Side-chain swaps in a nanobody against the ribonuclease VapC

The target, VapC from Myxococcota: MSYLLDTCVVSEPTKPRPSAAVLAWLRSVDPDALHVSVITIGELERGIERLPDGARRRALRGWLEQLRGEATSRLLPVTDAVATEWGRLMAAAERRGAVLPVMDALIGATAIVHGLTVVTRNTSDIGRTGAAMLDPWHGA

The starting nanobody: QVQLQESGGGLVQAGGSLRLSCAASGNLFLIFYLGWYRQAPGKEREFVAGIAGSDTKYADSVKGRFTISRDNAKNTVYLQMNSLKPEDTAVYYCAAGLSGGDFDYWGQGTQVTVSS

Folding the sequences together gives this model.
Amino acid sequence: MSYLLDTCVVSEPTKPRPSAAVLAWLRSVDPDALHVSVITIGELERGIERLPDGARRRALRGWLEQLRGEATSRLLPVTDAVATEWGRLMAAAERRGAVLPVMDALIGATAIVHGLTVVTRNTSDIGRTGAAMLDPWHGA
Amino acid sequence: QVQLQESGGGLVQAGGSLRLSCAASGNLFLIFYLGWYRQAPGKEREFVAGIAGSDTKYADSVKGRFTISRDNAKNTVYLQMNSLKPEDTAVYYCAAGLSGGDFDYWGQGTQVTVSS
């Protein structure tokens, strides 16, 4: 089983009091099965840039650079195939009158193209894409 | 899991220098802080230096003499130890942990012996 980690899962270990369930899940999986989208890197960068200057911002900056270095082979770009699937998902949502946020659709499209399970707390929005999901906050 | 491997320990004369290395491997999503601790014979393990990103901390006893640095591409943390004193003699441990301040993963240690 191979996974695409959503931003909330990737950032959980950086919190002062991370969820024990999420940590247990991360400890249980093969690191080589874990993937991250470039969209998630962008969201993490945005979050860091919004922080005031200080020790926390500097620590997270270094952490993100470490993560990027280690995830290079498992860092998934928005390819032609992903963009095409994204367009299909957006049009399908529009036809049924559903709201599907653009970034969640890109995550879902990435997972569908690569046959990955999205690991996320945001099962509502990701679920609208039809991608397989796992919520590690409520499983162990 | 996370594996930590120290290297670079040895015997050195007082006033000398050593550089310790700690290579991290495994599930690196579980690592936010890296650091060095030491344990002299008959004493409690004590903090030496820590790093998170570019942010560094040092024990008062080593400040100005020791420098911690990190190579993110190699997932390796270094401890440059200058102006070594006999009281720096200890087993030095690399440690890794999450942002909550707890260190969950430890290396096997590397012996540093400073002779007068």

The site is mostly helical, with a hydrophobic patch around target Leu5, Val10, Trp63 and Leu67. The binder's first loop, CDR1, covers this patch, while CDR2 meets target Ala55, Arg58 and Ala59, and CDR3 reaches target Leu23 and Arg27. Numbering runs sequentially along each chain and follows no antibody scheme. All structures and binding effects here are computed, and none has been tested experimentally. Every swap is made in the binder, on the best design so far, called the current lead.

The first design changes Phe29 to Ser, Ser54 to Phe and Tyr105 to Phe, and its predicted hold is far looser. In the lead, Phe29 nestles among target Leu5, Val10, Leu34, Val36 and Leu67, Ser54 grazes target Arg58, and Tyr105 hydrogen-bonds to target Arg27. The variant has no reliable pose. Small, polar serine probably suits the patch poorly, but any of the swaps could contribute.

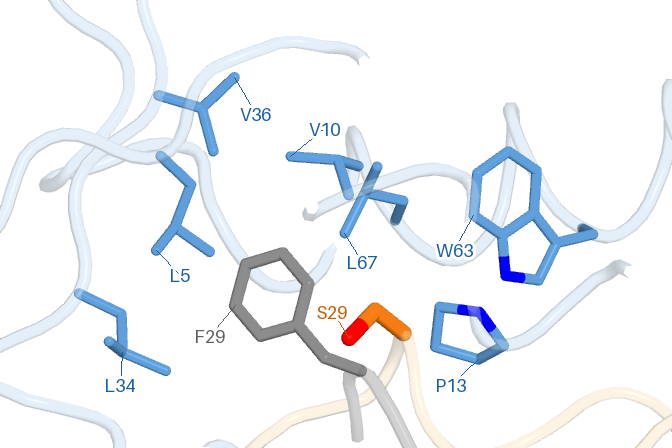
Phe29 to Ser near target Leu5, Val10 and Leu67, with the old side chain gray, the new one orange and target residues blue. These views use one predicted model apiece and draw its polar contacts as dashes; the description keeps to bonds found in a majority of the models.

The Phe32 to Leu form is predicted to perform better than the current lead. This CDR1 side chain gives up target Thr14 but keeps Ala59, Leu60 and Trp63, and the backbone of binder Phe29 gains a hydrogen bond to target Trp63. The smaller leucine may let the loop settle closer. The swap is carried forward.

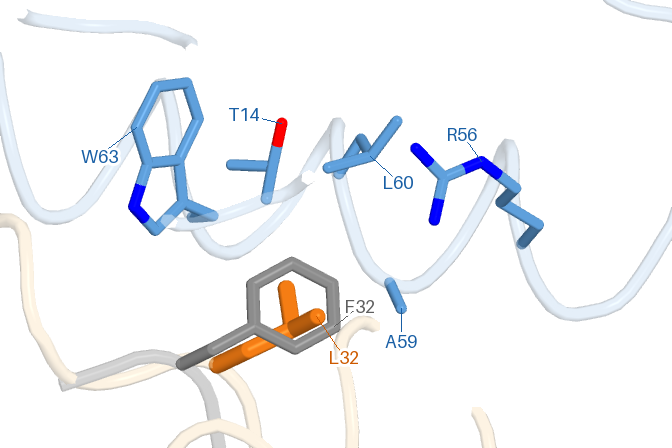
Phe32 to Leu beside target Ala59, Leu60 and Trp63.

If Ala52 is swapped to Glu, the target is expected to find the binder a looser partner. Alanine, in CDR2, only brushes target Arg58 and Ala59. Glutamate rests against Ala59 but forms no salt bridge, so its charge may go uncompensated.

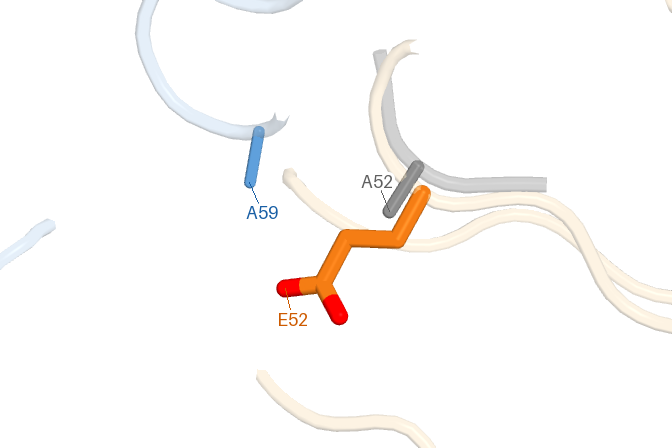
Ala52 to Glu beside target Ala59.

With Ala52 to Leu, the binder is predicted to rank below the current lead. Leucine reaches target Trp63, but CDR1 loses backbone hydrogen bonds to target Trp63 and Gln66. Even uncharged bulk here seems to disturb the neighboring loop.

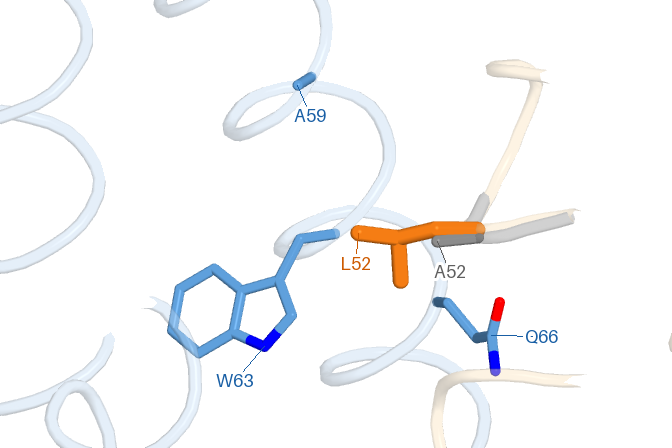
Ala52 to Leu near target Trp63 and Gln66, with the old binder laid onto the new pose.

Built into CDR3, Leu98 to Ile loosens modeled binding. Both isomers lie against target Pro13 and Leu23, so the contacts do not explain the difference.

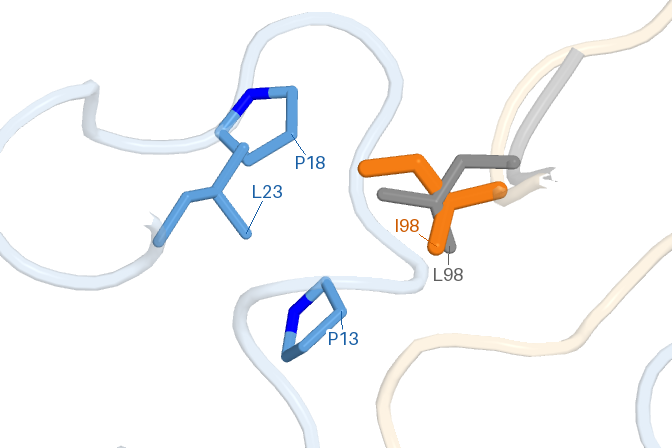
Leu98 to Ile near target Pro13 and Leu23.

The Asp55 to Asn variant's engagement with the target is predicted to intensify. Aspartate, in CDR2, forms a salt bridge with target Arg58. Asparagine still lies against that arginine and hydrogen-bonds to it, while also touching target Ala55 and bonding to its backbone. The amide can donate hydrogen bonds as well as accept them, which may outweigh the lost charge pair. This becomes the current lead.

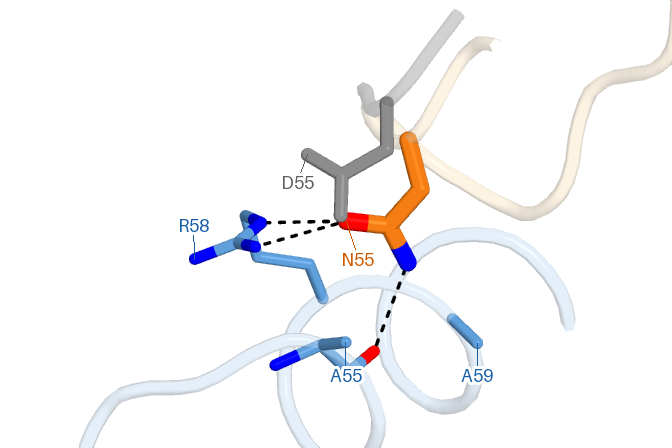
Asp55 to Asn beside target Ala55 and Arg58.

The next design tries Ala52 to Glu on this lead, and the computed hold is looser. Either residue touches target Ala59, but with glutamate present binder Leu32 loses its own contact there, which suggests crowding.

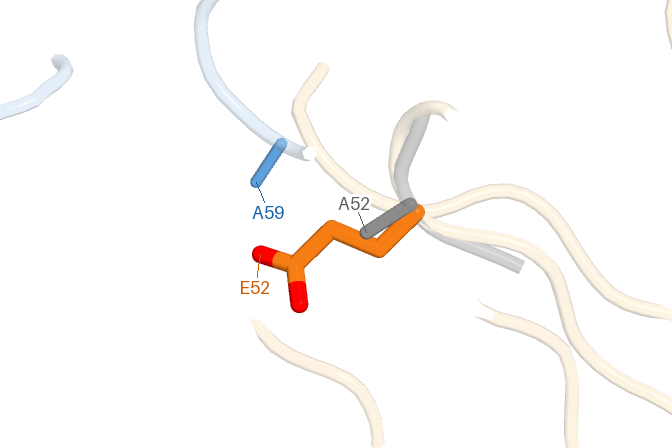
Ala52 to Glu with target Ala59.

The form combining Leu30 to Met, Leu32 to Trp and Ala52 to Gly is predicted to perform far worse. In the lead, Leu30 lies against target Pro13, Leu26 and Arg27, while Leu32 and Ala52 share target Ala59. Tryptophan may be too bulky, but no dependable pose emerges and no single swap can be blamed.

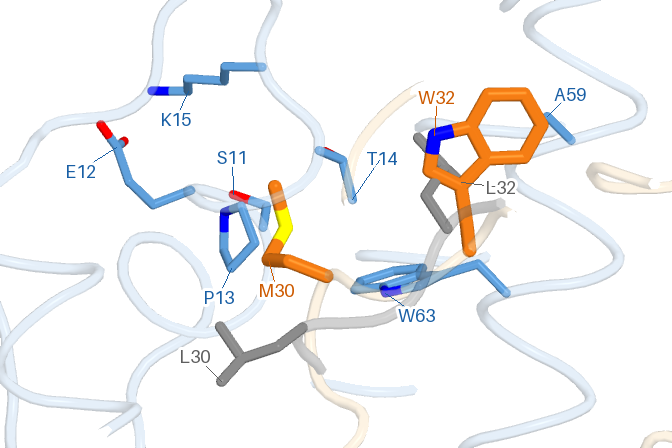
Leu30 to Met and Leu32 to Trp, laid onto the earlier pose near target Pro13, Ala59 and Trp63.

Swapping Ser54 to Tyr is expected to give the target a looser partner. Serine, in CDR2, hardly reaches target Arg58, whereas tyrosine spans Arg58, Arg61 and Glu65 and hydrogen-bonds to the last. However, binder Phe29 loses its backbone bond to target Trp63, which may cost more than the new contacts return.

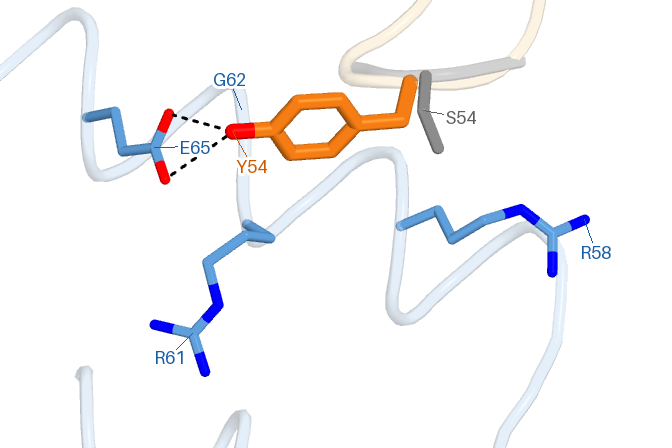
Ser54 to Tyr near target Arg58, Arg61 and Glu65.

With Phe29 to Leu, the binder is predicted to rank far below the current lead. The phenylalanine ring fills the hydrophobic patch, and the variant cannot be placed with confidence. In this version of the binder, the smaller leucine seems insufficient to seat CDR1.

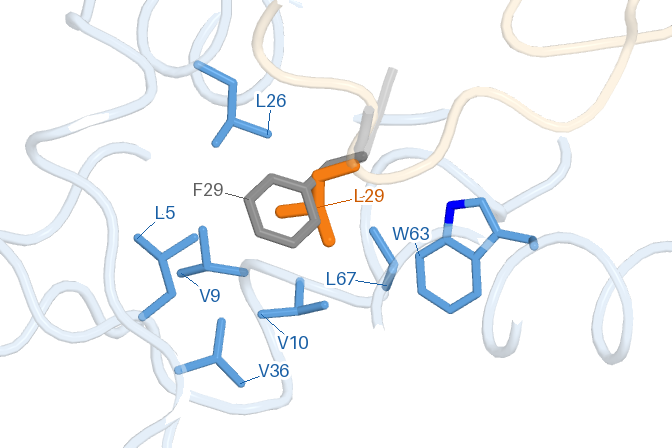
Phe29 to Leu, laid onto the earlier pose near target Val10, Trp63 and Leu67.

Introduced together, Leu30 to Phe, Asn55 to Phe and Asp104 to Asn greatly loosen modeled binding. They enlarge a side chain next to target Leu26, remove the amide that bonds to target Ala55 and Arg58, and neutralize the salt-bridge partner of target Arg27. Each could hurt, and there is no trustworthy pose to say which does.

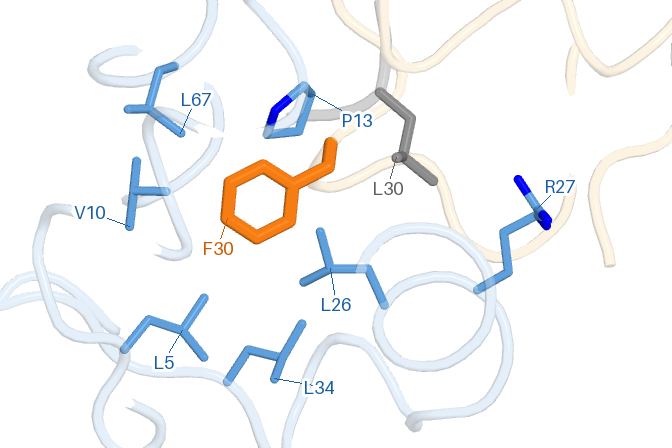
Leu30 to Phe near target Pro13, Leu26 and Arg27.

The Leu34 to Lys variant's engagement is predicted to fade. Either CDR1 residue only skims target Gln66, yet the pose shifts. The loop gains contacts with target Asp32, Ala71 and Arg74 but loses hydrogen bonds to target Leu26 and Gln66. Binder Leu34 may therefore support the loop's position indirectly.

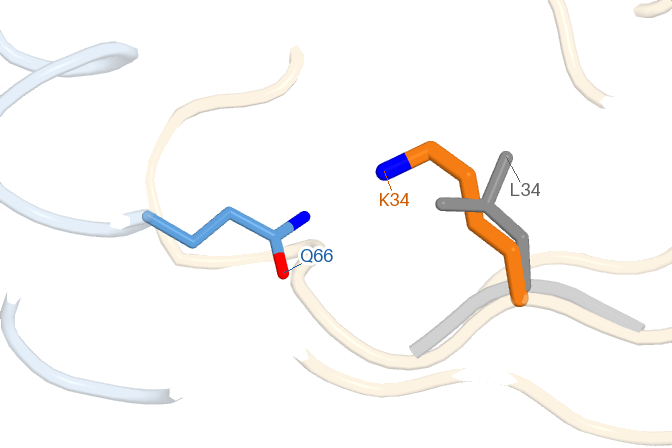
Leu34 to Lys near target Gln66, with the old binder laid onto the new pose.

The next design changes Leu28 to Ile, Phe29 to Leu and Gly100 to Glu, and its predicted hold is tighter. Ile28 keeps the contacts with target Gln66 and adds packing against Glu70. Leu29 touches less of the patch than phenylalanine did, resting on target Trp63 and Leu67, and retains the backbone bond to Trp63. Position 100, in CDR3, makes no lasting contact either way. Since Phe29 to Leu fares badly alone, one or both companions apparently change its effect. All three swaps are carried forward.

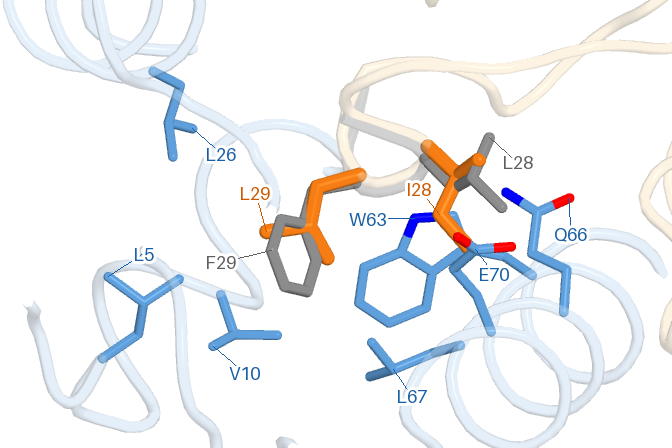
Phe29 to Leu and Leu28 to Ile near target Trp63, Gln66, Leu67 and Glu70.

The form with Leu29 to Ile, Ile31 to Lys and Gly53 to Asp is predicted to perform far worse. In the lead, Leu29 sits on the patch, the Ile31 backbone bonds to target Gln66, and Gly53 lightly meets target Arg58, Ala59 and Gly62. Altered branching or the new charges could upset this fit, but no credible pose shows how.

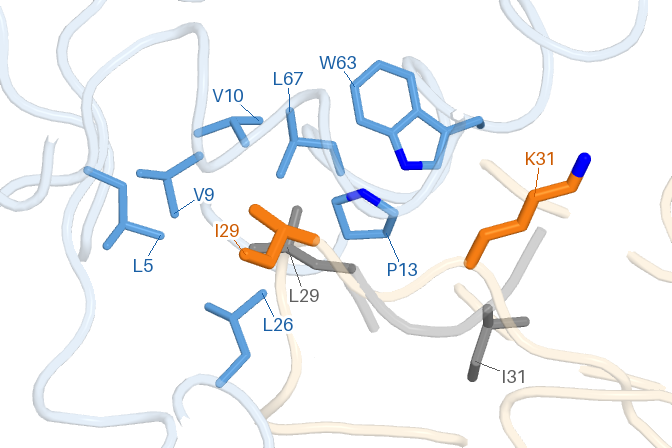
Leu29 to Ile and Ile31 to Lys near target Val10, Trp63 and Leu67.

If Asn27 is swapped to Ile, the target is expected to find a far looser partner. This CDR1 asparagine hydrogen-bonds to the backbone of target Leu26 and leans on Pro31. Isoleucine's side chain cannot make that bond and merely grazes target Pro31, Asp32 and Arg74. Binder Leu29, Leu30 and Asn72 also lose contacts, suggesting that the amide pins the loop in place.

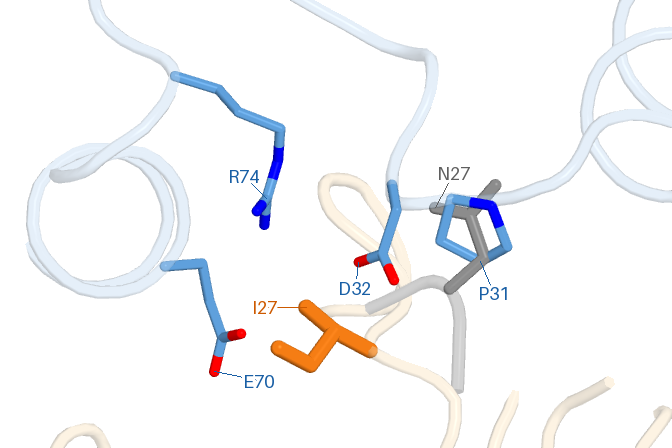
Asn27 to Ile near target Pro31, Asp32 and Arg74, with the old binder laid onto the new pose.

With Asn55 to Gly, the binder is predicted to rank below the current lead. The hydrogen bonds to target Ala55 and Arg58 disappear, as does the salt bridge from binder Asp104 to target Arg27. This fits the idea that the amide helps secure CDR2.

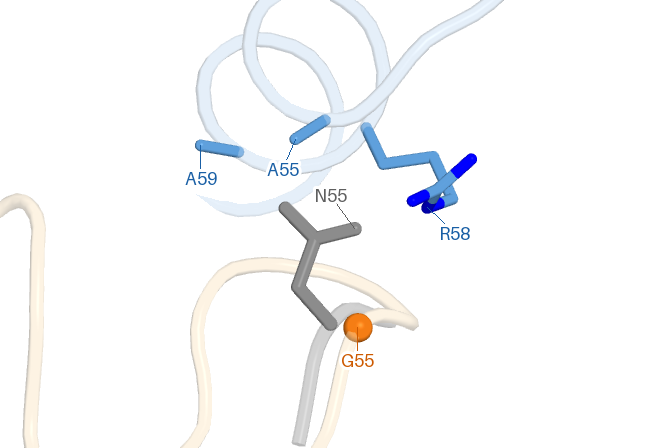
Asn55 to Gly beside target Ala55 and Arg58.

Built into the current lead, Ala52 to Glu loosens modeled binding. Glutamate keeps alanine's contact with target Ala59, but binder Leu32 loses that residue, and Leu29 loses both its packing and its backbone bond with target Trp63. Crowding again seems likely.

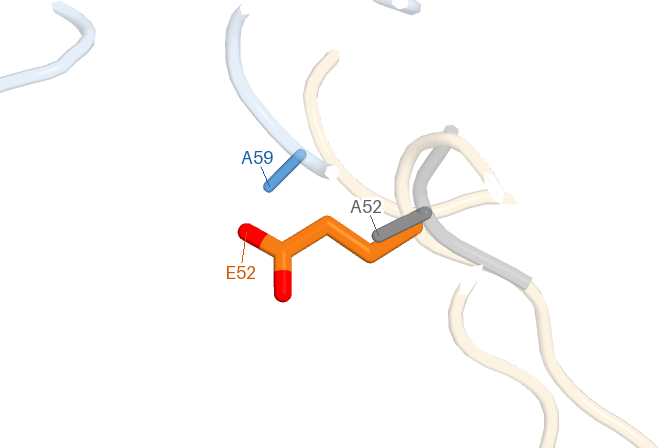
Ala52 to Glu next to target Ala59.

For the variant with Asn27 to Ser, Leu29 to Ile and Leu32 to His, engagement is predicted to fade sharply. The swaps shorten the side chain that bonds to target Leu26, reshape the one on target Leu67, and put a polar ring where leucine meets target Ala59 and Trp63. The pose is uncertain, and their effects cannot be separated.

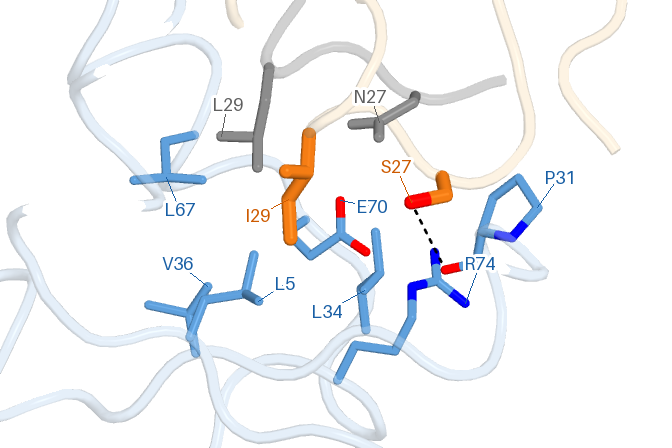
Leu29 to Ile and Asn27 to Ser near target Leu5, Pro31 and Leu67.

The best design overall carries Leu28 to Ile, Phe29 to Leu, Phe32 to Leu, Asp55 to Asn and Gly100 to Glu. It is predicted to bind far better than the start, with moderate confidence in its modeled interface.

Its sequence: QVQLQESGGGLVQAGGSLRLSCAASGNILLILYLGWYRQAPGKEREFVAGIAGSNTKYADSVKGRFTISRDNAKNTVYLQMNSLKPEDTAVYYCAAGLSEGDFDYWGQGTQVTVSS

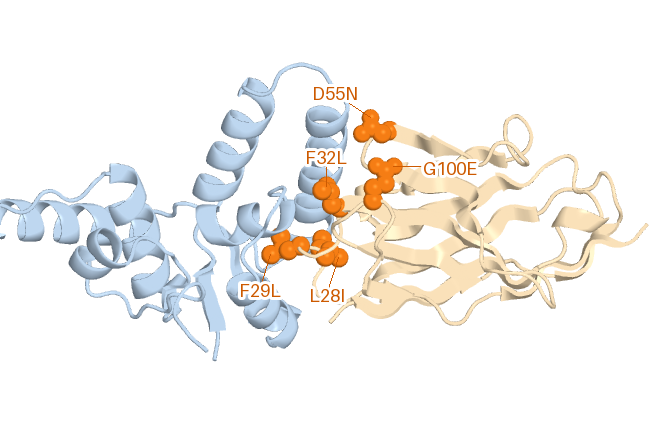
The final complex, with the target pale blue, the binder pale orange and side chains that differ from the start as orange spheres.

The predictions favor a binder whose CDR1 backbone hydrogen-bonds to target Trp63 and Gln66, with asparagine at binder position 27 and hydrophobic side chains at 28, 29, 30 and 32. Leucine is preferred to phenylalanine at 32, but at 29 only in the design that also has Ile28 and Glu100. In CDR2, they favor a small alanine at 52, serine over tyrosine at 54, and an amide at 55. In CDR3, leucine is preferred to isoleucine at 98, and Asp104 pairs with target Arg27, though it is never swapped alone. Framework Arg70, Asn72 and Asn75, never varied, add hydrogen bonds to target Gln66, Glu65 and Glu70. The predictions disfavor bulk at binder position 52, lysine at 34, losing the amide at 27 or 55, and new contacts that come at the expense of CDR1's hydrogen bonds.